# Substitutions in a minibinder against a bacterial XRE family regulator

The target is a bacterial DNA-binding transcriptional regulator of the XRE family, or possibly one domain of it: MDSLSDRLKKSRISVGLNQTELGKIIGVGKTTISMYETGNSTPSDEIKLKIAEYFNVSVDYLLGKTDIKNH

The starting design is a helical minibinder of 86 residues: MDEEARAAVEAVLVIVRFGRDSYPNNPEKRRKFALTTAYFKVSDMIKAAKTKEDRGEAYAILRDAFVNEGGLSEAEALEVLAAGAD

Computed backbone of the complex, before any changes:
């Protein structure tokens, strides 16, 4: 199963956003998005919820616990 | 329209269609997704469409997509297009 890092990066790319743009949407910096996507930092529960809501996926999907996005 | 401008229009359409496909039964979420996301690429489109004619053609395509697929009112579509122009 994909990790959070992999799913975040794939989701960002599927919308066509760069890391700076996603950071502005979620409320974190570009470097923070980069660290999430490389596995060098793990988002807080609050940030996980924001990411999941933005991409319309479940938190379980984002964390790699299921391949079923949500709905 | 030239290829650069056409490619930039397509980048905005990807965002609109992602919102349409992600929120098929929730026009309000489609609207919020478009408003929070699309303006990044509208700015790129304006820079790529170097003639007034190409910009006008691109605006018409995108306005129609924002309204018909993105869940925006015409006023909101014009606001997104204007925000990308600054």

The site combines nonpolar surface from target V15, L17, I25 and Y54 with polar groups such as E21 and N56. From the binder's first helix and the following loop, F18 rests on target V15, S22 makes a backbone hydrogen bond to target N56, and Y23 bonds to the backbone of target Y54. The binder's second helix presents F33, T37, F40 and K41.

All structures and binding effects described here are computed, and none has been measured. Each candidate is made from, and compared with, the best design so far, called the template.

## T37→W and F40→H

Together, T37→W and F40→H are expected to hurt badly. In the template, T37 touches target L17 and hydrogen-bonds to target Y54, while F40 lies across target E21, K24 and I25. The candidate cannot be placed reliably. Tryptophan may crowd the threonine's space, and histidine offers less nonpolar surface than phenylalanine.

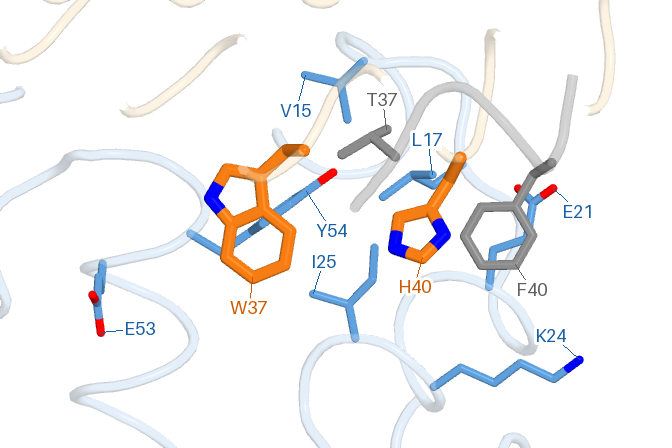
T37→W and F40→H near target L17, E21, I25 and Y54, with old side chains gray, new ones orange and target residues blue. Each close-up shows one of several predicted models, with close polar atoms joined by dashes; the text follows the consensus of the predictions, so the two can differ.

## F40→Y and K41→N

F40→Y with K41→N is also expected to hurt severely, leaving no dependable binding mode. K41 forms a salt bridge with target E21 and bonds to the backbone of target G16. Asparagine lacks both its charge and its reach, while tyrosine adds a hydroxyl that may be awkward to bury.

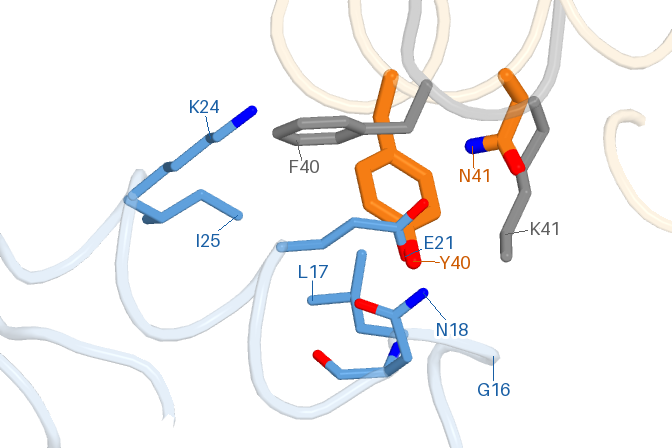
F40→Y and K41→N, overlaid on the template's pose near target G16, E21 and I25.

## T37→A and K41→N

The prediction for T37→A with K41→N is a heavy loss. This time F40 is intact, yet the docking still becomes uncertain. Alanine cannot hydrogen-bond to target Y54 and asparagine cannot form a salt bridge, so at least one of these polar positions probably matters.

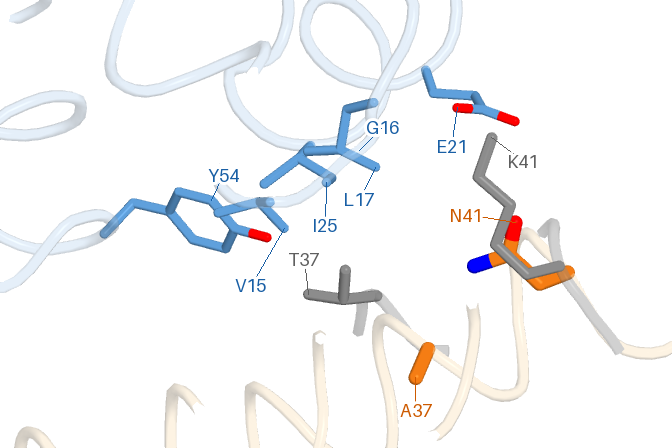
T37→A and K41→N on the template's pose, beside target G16, L17, E21 and Y54.

## S22→N and Y23→M

S22→N and Y23→M, where the first helix meets the loop, are expected to help. N22 keeps the backbone bond to target N56. M23 still leans on that residue but gives up tyrosine's bond to the target Y54 backbone.

Elsewhere, binder V14 now meets target V15, F18 reaches target F55, and K29 bonds to the backbone of target E53. Flexible methionine may let the helices settle better, though neither substitution is tested alone. This becomes the template.

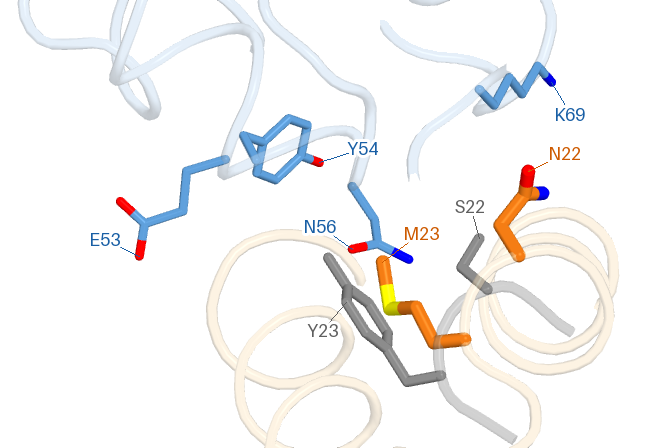
S22→N and Y23→M beside target E53, Y54, N56 and K69.

## Y39→P and A60→R

Combining Y39→P in the second helix with A60→R in the third is expected to hurt greatly. Neither original residue steadily touches the target, so contacts do not explain why a reliable complex disappears. The fold may suffer, since proline can disrupt a helix and arginine needs far more room than alanine.

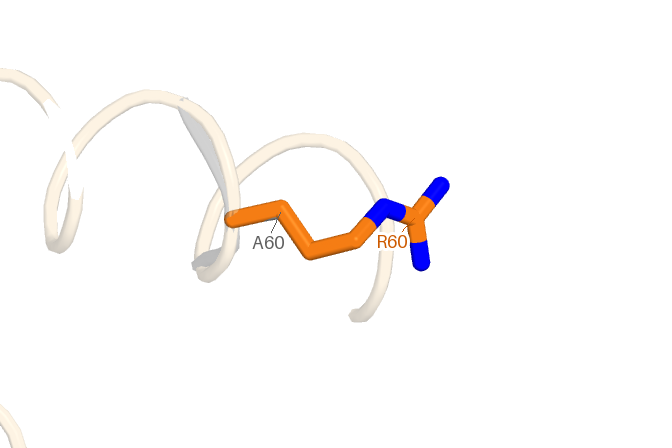
A60→R on the template's pose, with no target residue close enough to draw.

## F33→L and F40→H

F33→L and F40→H are expected to do serious harm. F33 normally spans target V15 and Y54, and with both second-helix phenylalanines replaced, no convincing pose remains. A smaller leucine and a more polar histidine presumably cover the nonpolar surface less well.

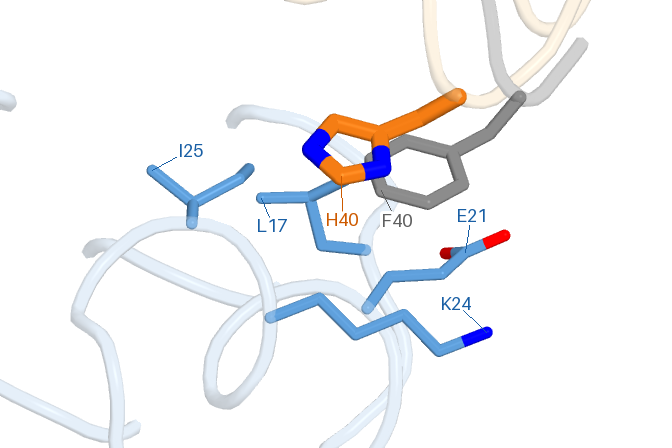
F40→H overlaid on the template's pose, facing target L17, E21, K24 and I25.

## F18→R and K29→R

With F18→R and K29→R, predicted binding suffers sharply. In the template, F18 covers target S14, V15 and F55, while K29, in the second helix, bonds to target N56 and the E53 backbone. The candidate's placement is unresolved. K29→R preserves charge, so the new charge against a largely nonpolar patch seems the likelier problem.

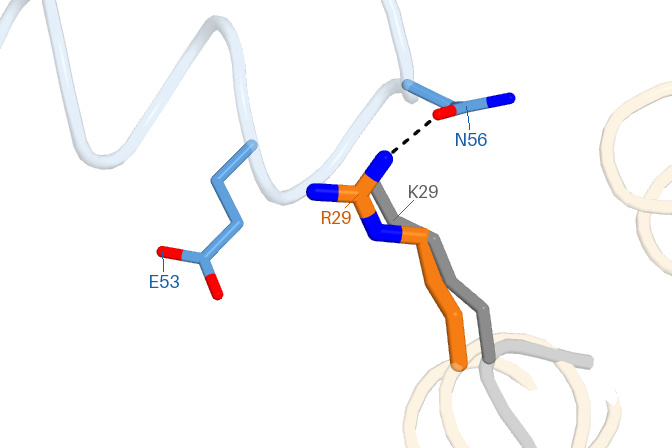
K29→R beside target E53 and N56.

## F18→Y and F40→R

F18→Y plus F40→R is expected to hurt a great deal, and yields no trustworthy pose. Arginine could in principle pair with target E21, but it would also approach target K24 and replace the ring covering target I25. The added hydroxyl at binder position 18 cannot be judged separately.

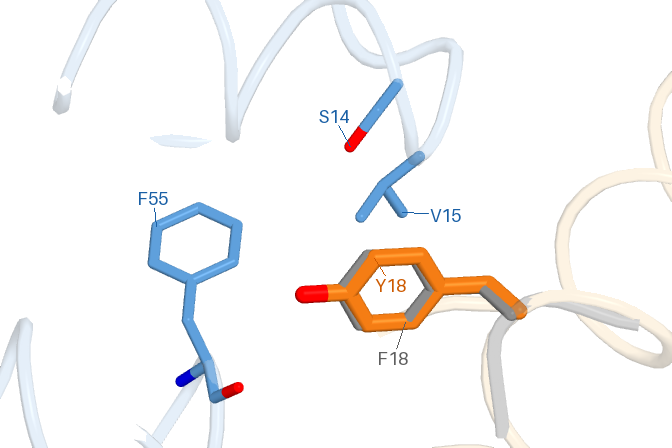
F18→Y on the template's pose, near target S14, V15 and F55.

## I15→M and N22→Y

The first-helix pair I15→M and N22→Y is expected to hurt. M15 only grazes target V15, as isoleucine does. Y22 keeps the backbone bond to target N56 and adds contact with target K69, while T36 meets target Y54. However, V14 leaves target V15 and T37 leaves target L17. The new contacts apparently do not repay that lost packing.

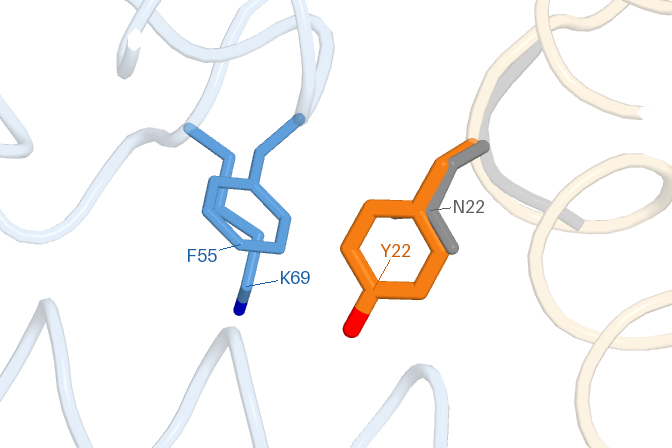
N22→Y near target F55 and K69.

## A34→L and K52→D

A34→L in the second helix and K52→D in the third are expected to help. Neither position steadily contacts the target before or after, so the interface offers no explanation. Leucine might improve the binder's internal packing, or aspartate its charge balance. Both join the template.

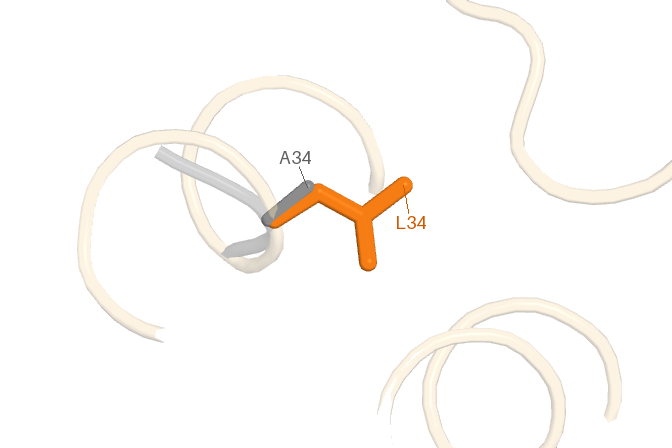
A34→L, with no target residue near enough to show.

## F40→D and V80→I

A large penalty is expected from F40→D with V80→I, and the binder finds no clear seat. Position 80, in the fourth helix, has no steady target contact in the template. Aspartate is the stronger suspect, because it removes the ring and brings negative charge toward target E21.

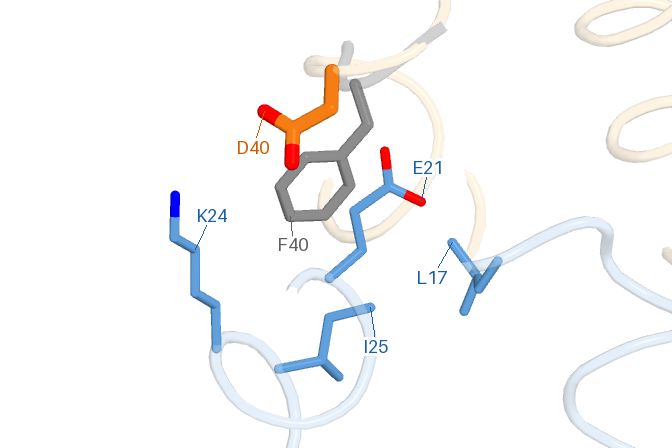
F40→D on the template's pose, beside target L17, E21, K24 and I25.

## K29→E and F33→Y

K29→E and F33→Y are expected to hurt severely, leaving the bound arrangement uncertain. Glutamate cannot donate lysine's hydrogen bond to the backbone of target E53 and may repel its side chain. Tyrosine also introduces a hydroxyl where F33 fits against target V15 and Y54.

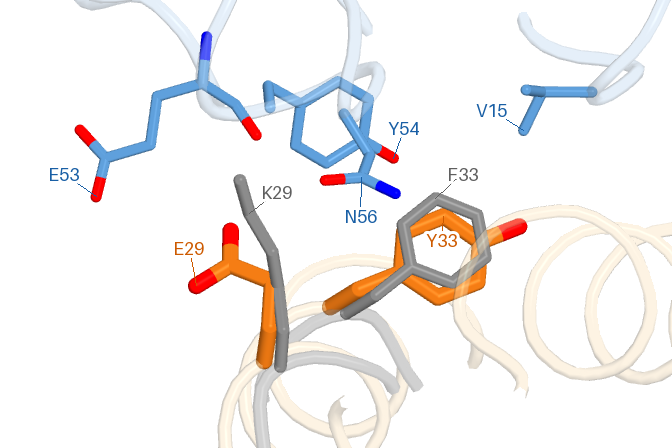
K29→E and F33→Y near target V15, E53, Y54 and N56.

## F18→L and K29→R

Pairing F18→L with K29→R is expected to hurt greatly, although a defined pose survives. R29 keeps the hydrogen bonds to target E53 and N56 but no longer packs against the former. L18 holds target V15 and loses target S14 and F55. Hydrophobicity alone may not replace the ring's breadth, though arginine could share the blame.

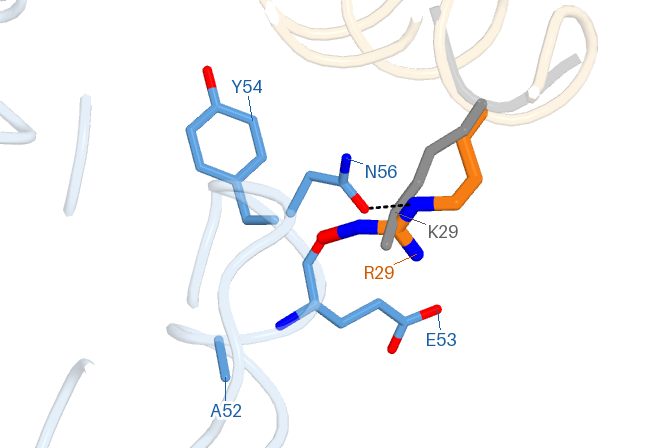
K29→R among target A52, E53, Y54 and N56.

## V14→I and M23→F

V14→I and M23→F are expected to make essentially no difference. In the first helix, I14 just brushes target S14 and V15, like valine, and F23 takes over methionine's contact with target N56. K29 loses its backbone bond to target E53 and its packing on target E53 and N56, with no evident net cost. The template stays.

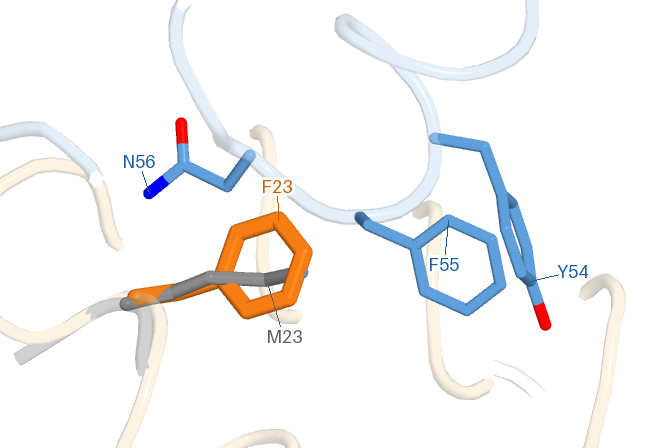
M23→F beside target Y54, F55 and N56.

## T37→F and F40→R

T37→F with F40→R is expected to be very damaging. No reliable complex emerges. Phenylalanine adds bulk and cannot make threonine's hydrogen bond to target Y54, while arginine again puts a flexible, charged group where a ring lies on target I25.

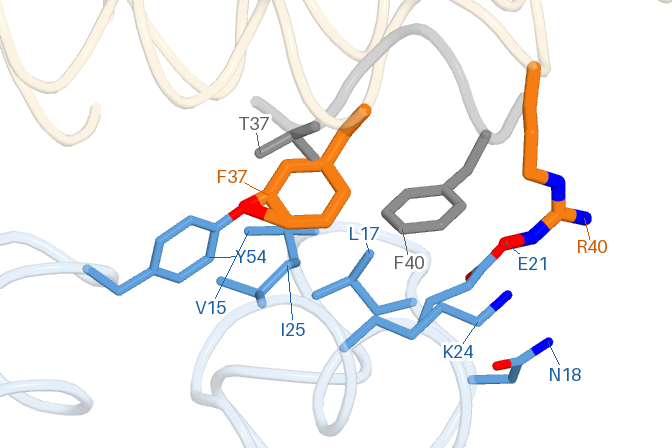
T37→F and F40→R facing target L17, E21, K24, I25 and Y54.

## I15→L and F40→D

I15→L and F40→D are expected to hurt badly. In this template I15 sits against target V15, and leucine is a mild change there. As with the earlier F40→D candidate, the pose becomes uncertain, which points toward the shared aspartate.

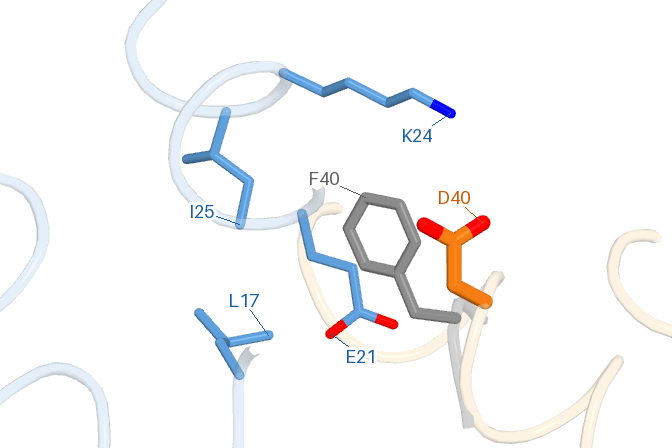
F40→D overlaid on the template's pose near target L17, E21, K24 and I25.

## K29→R and F33→S

Predicted binding falls steeply with K29→R and F33→S, and the binder cannot be placed with confidence. Serine is probably too small and polar to cover target V15 and Y54. Since R29 permits a pose alongside L18, losing F33 is the more plausible cause.

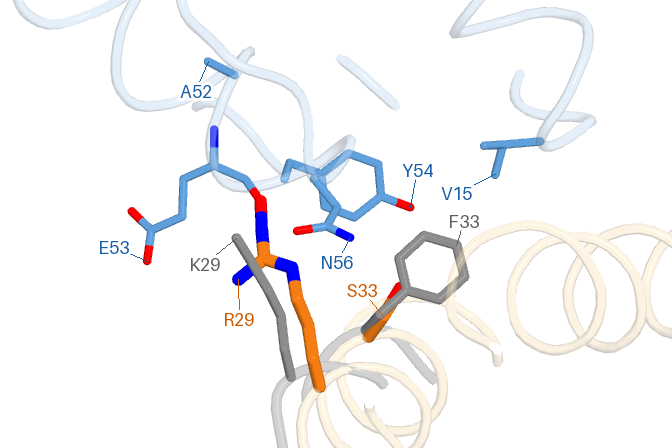
K29→R and F33→S near target V15, E53, Y54 and N56.

## T37→Y and K41→H

T37→Y and K41→H are expected to hurt heavily, with no settled pose. Tyrosine has a hydroxyl, but probably carries it too far out to reproduce threonine's bond to target Y54. Histidine, shorter than lysine and mostly neutral, is a poor salt-bridge partner for target E21.

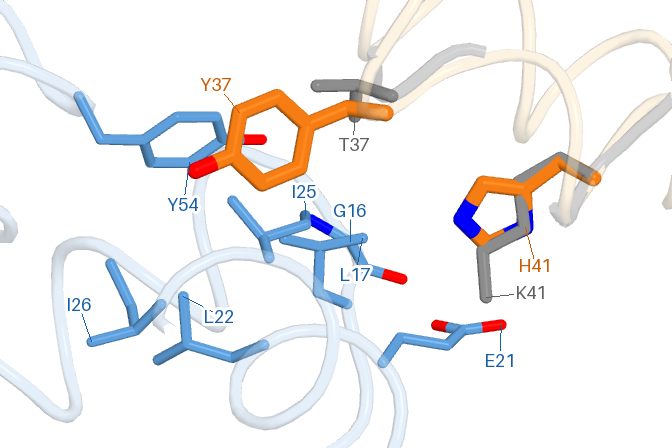
T37→Y and K41→H on the template's pose, beside target G16, L17, E21 and Y54.

## Y39→P

On its own, Y39→P is expected to help, and it is kept. Neither residue steadily contacts the target, and F18 even loses its contact with target F55, so the contacts do not explain the gain. Proline may subtly reshape the second helix. The earlier loss with A60→R now looks more likely due to arginine, although that candidate also lacks L34 and D52.

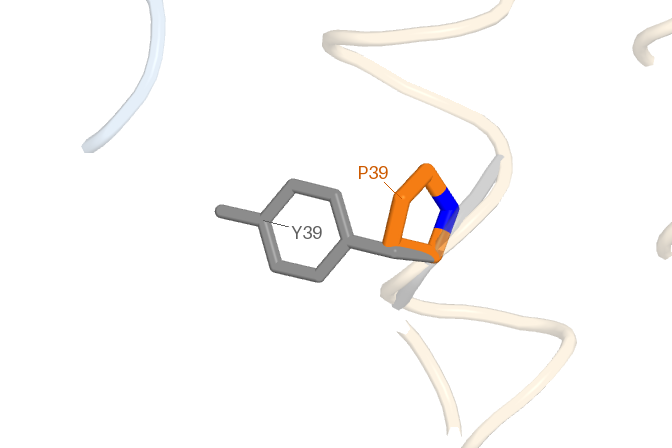
Y39→P, with no target residue close enough to appear.

## The resulting design

The best design carries S22→N, Y23→M, A34→L, Y39→P and K52→D. It has a confidently modelled interface and is predicted to be far better than the start: MDEEARAAVEAVLVIVRFGRDNMPNNPEKRRKFLLTTAPFKVSDMIKAAKTDEDRGEAYAILRDAFVNEGGLSEAEALEVLAAGAD

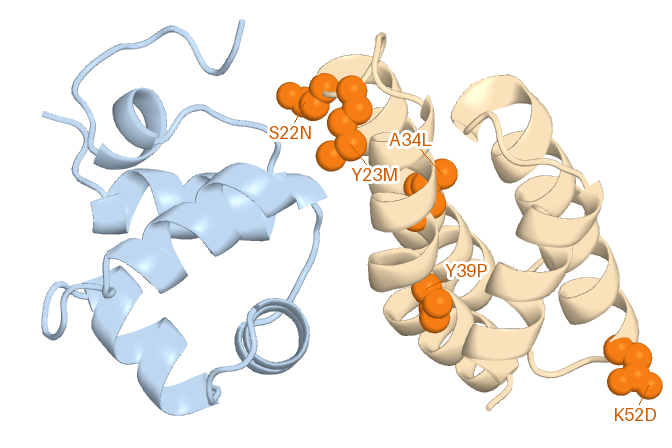
The final complex, with the target pale blue, the binder pale orange and side chains that differ from the start as orange spheres.

## What this target wants from a binder

The predictions favor phenylalanines over the nonpolar surface: F18 on target S14 and V15, F33 on target V15 and Y54, and F40 across target E21, K24 and I25. I15 adds packing on target V15. They also favor a small hydrogen-bonding residue, T37, against target L17 and Y54, and a long positive one, K41, reaching target G16 and E21.

Around target N56, binder N22, M23 and K29 complete the interface, with K29 also bonding to the target E53 backbone. Position 23 appears to accept methionine or phenylalanine. Positions without steady target contact are worth varying too, since they supply some of the predicted gains.

The predictions disfavor polar, charged or smaller replacements for the phenylalanines, alanine or bulky rings at binder position 37, and loss of either interface lysine. These substitutions all come in pairs, so each individual preference remains an inference.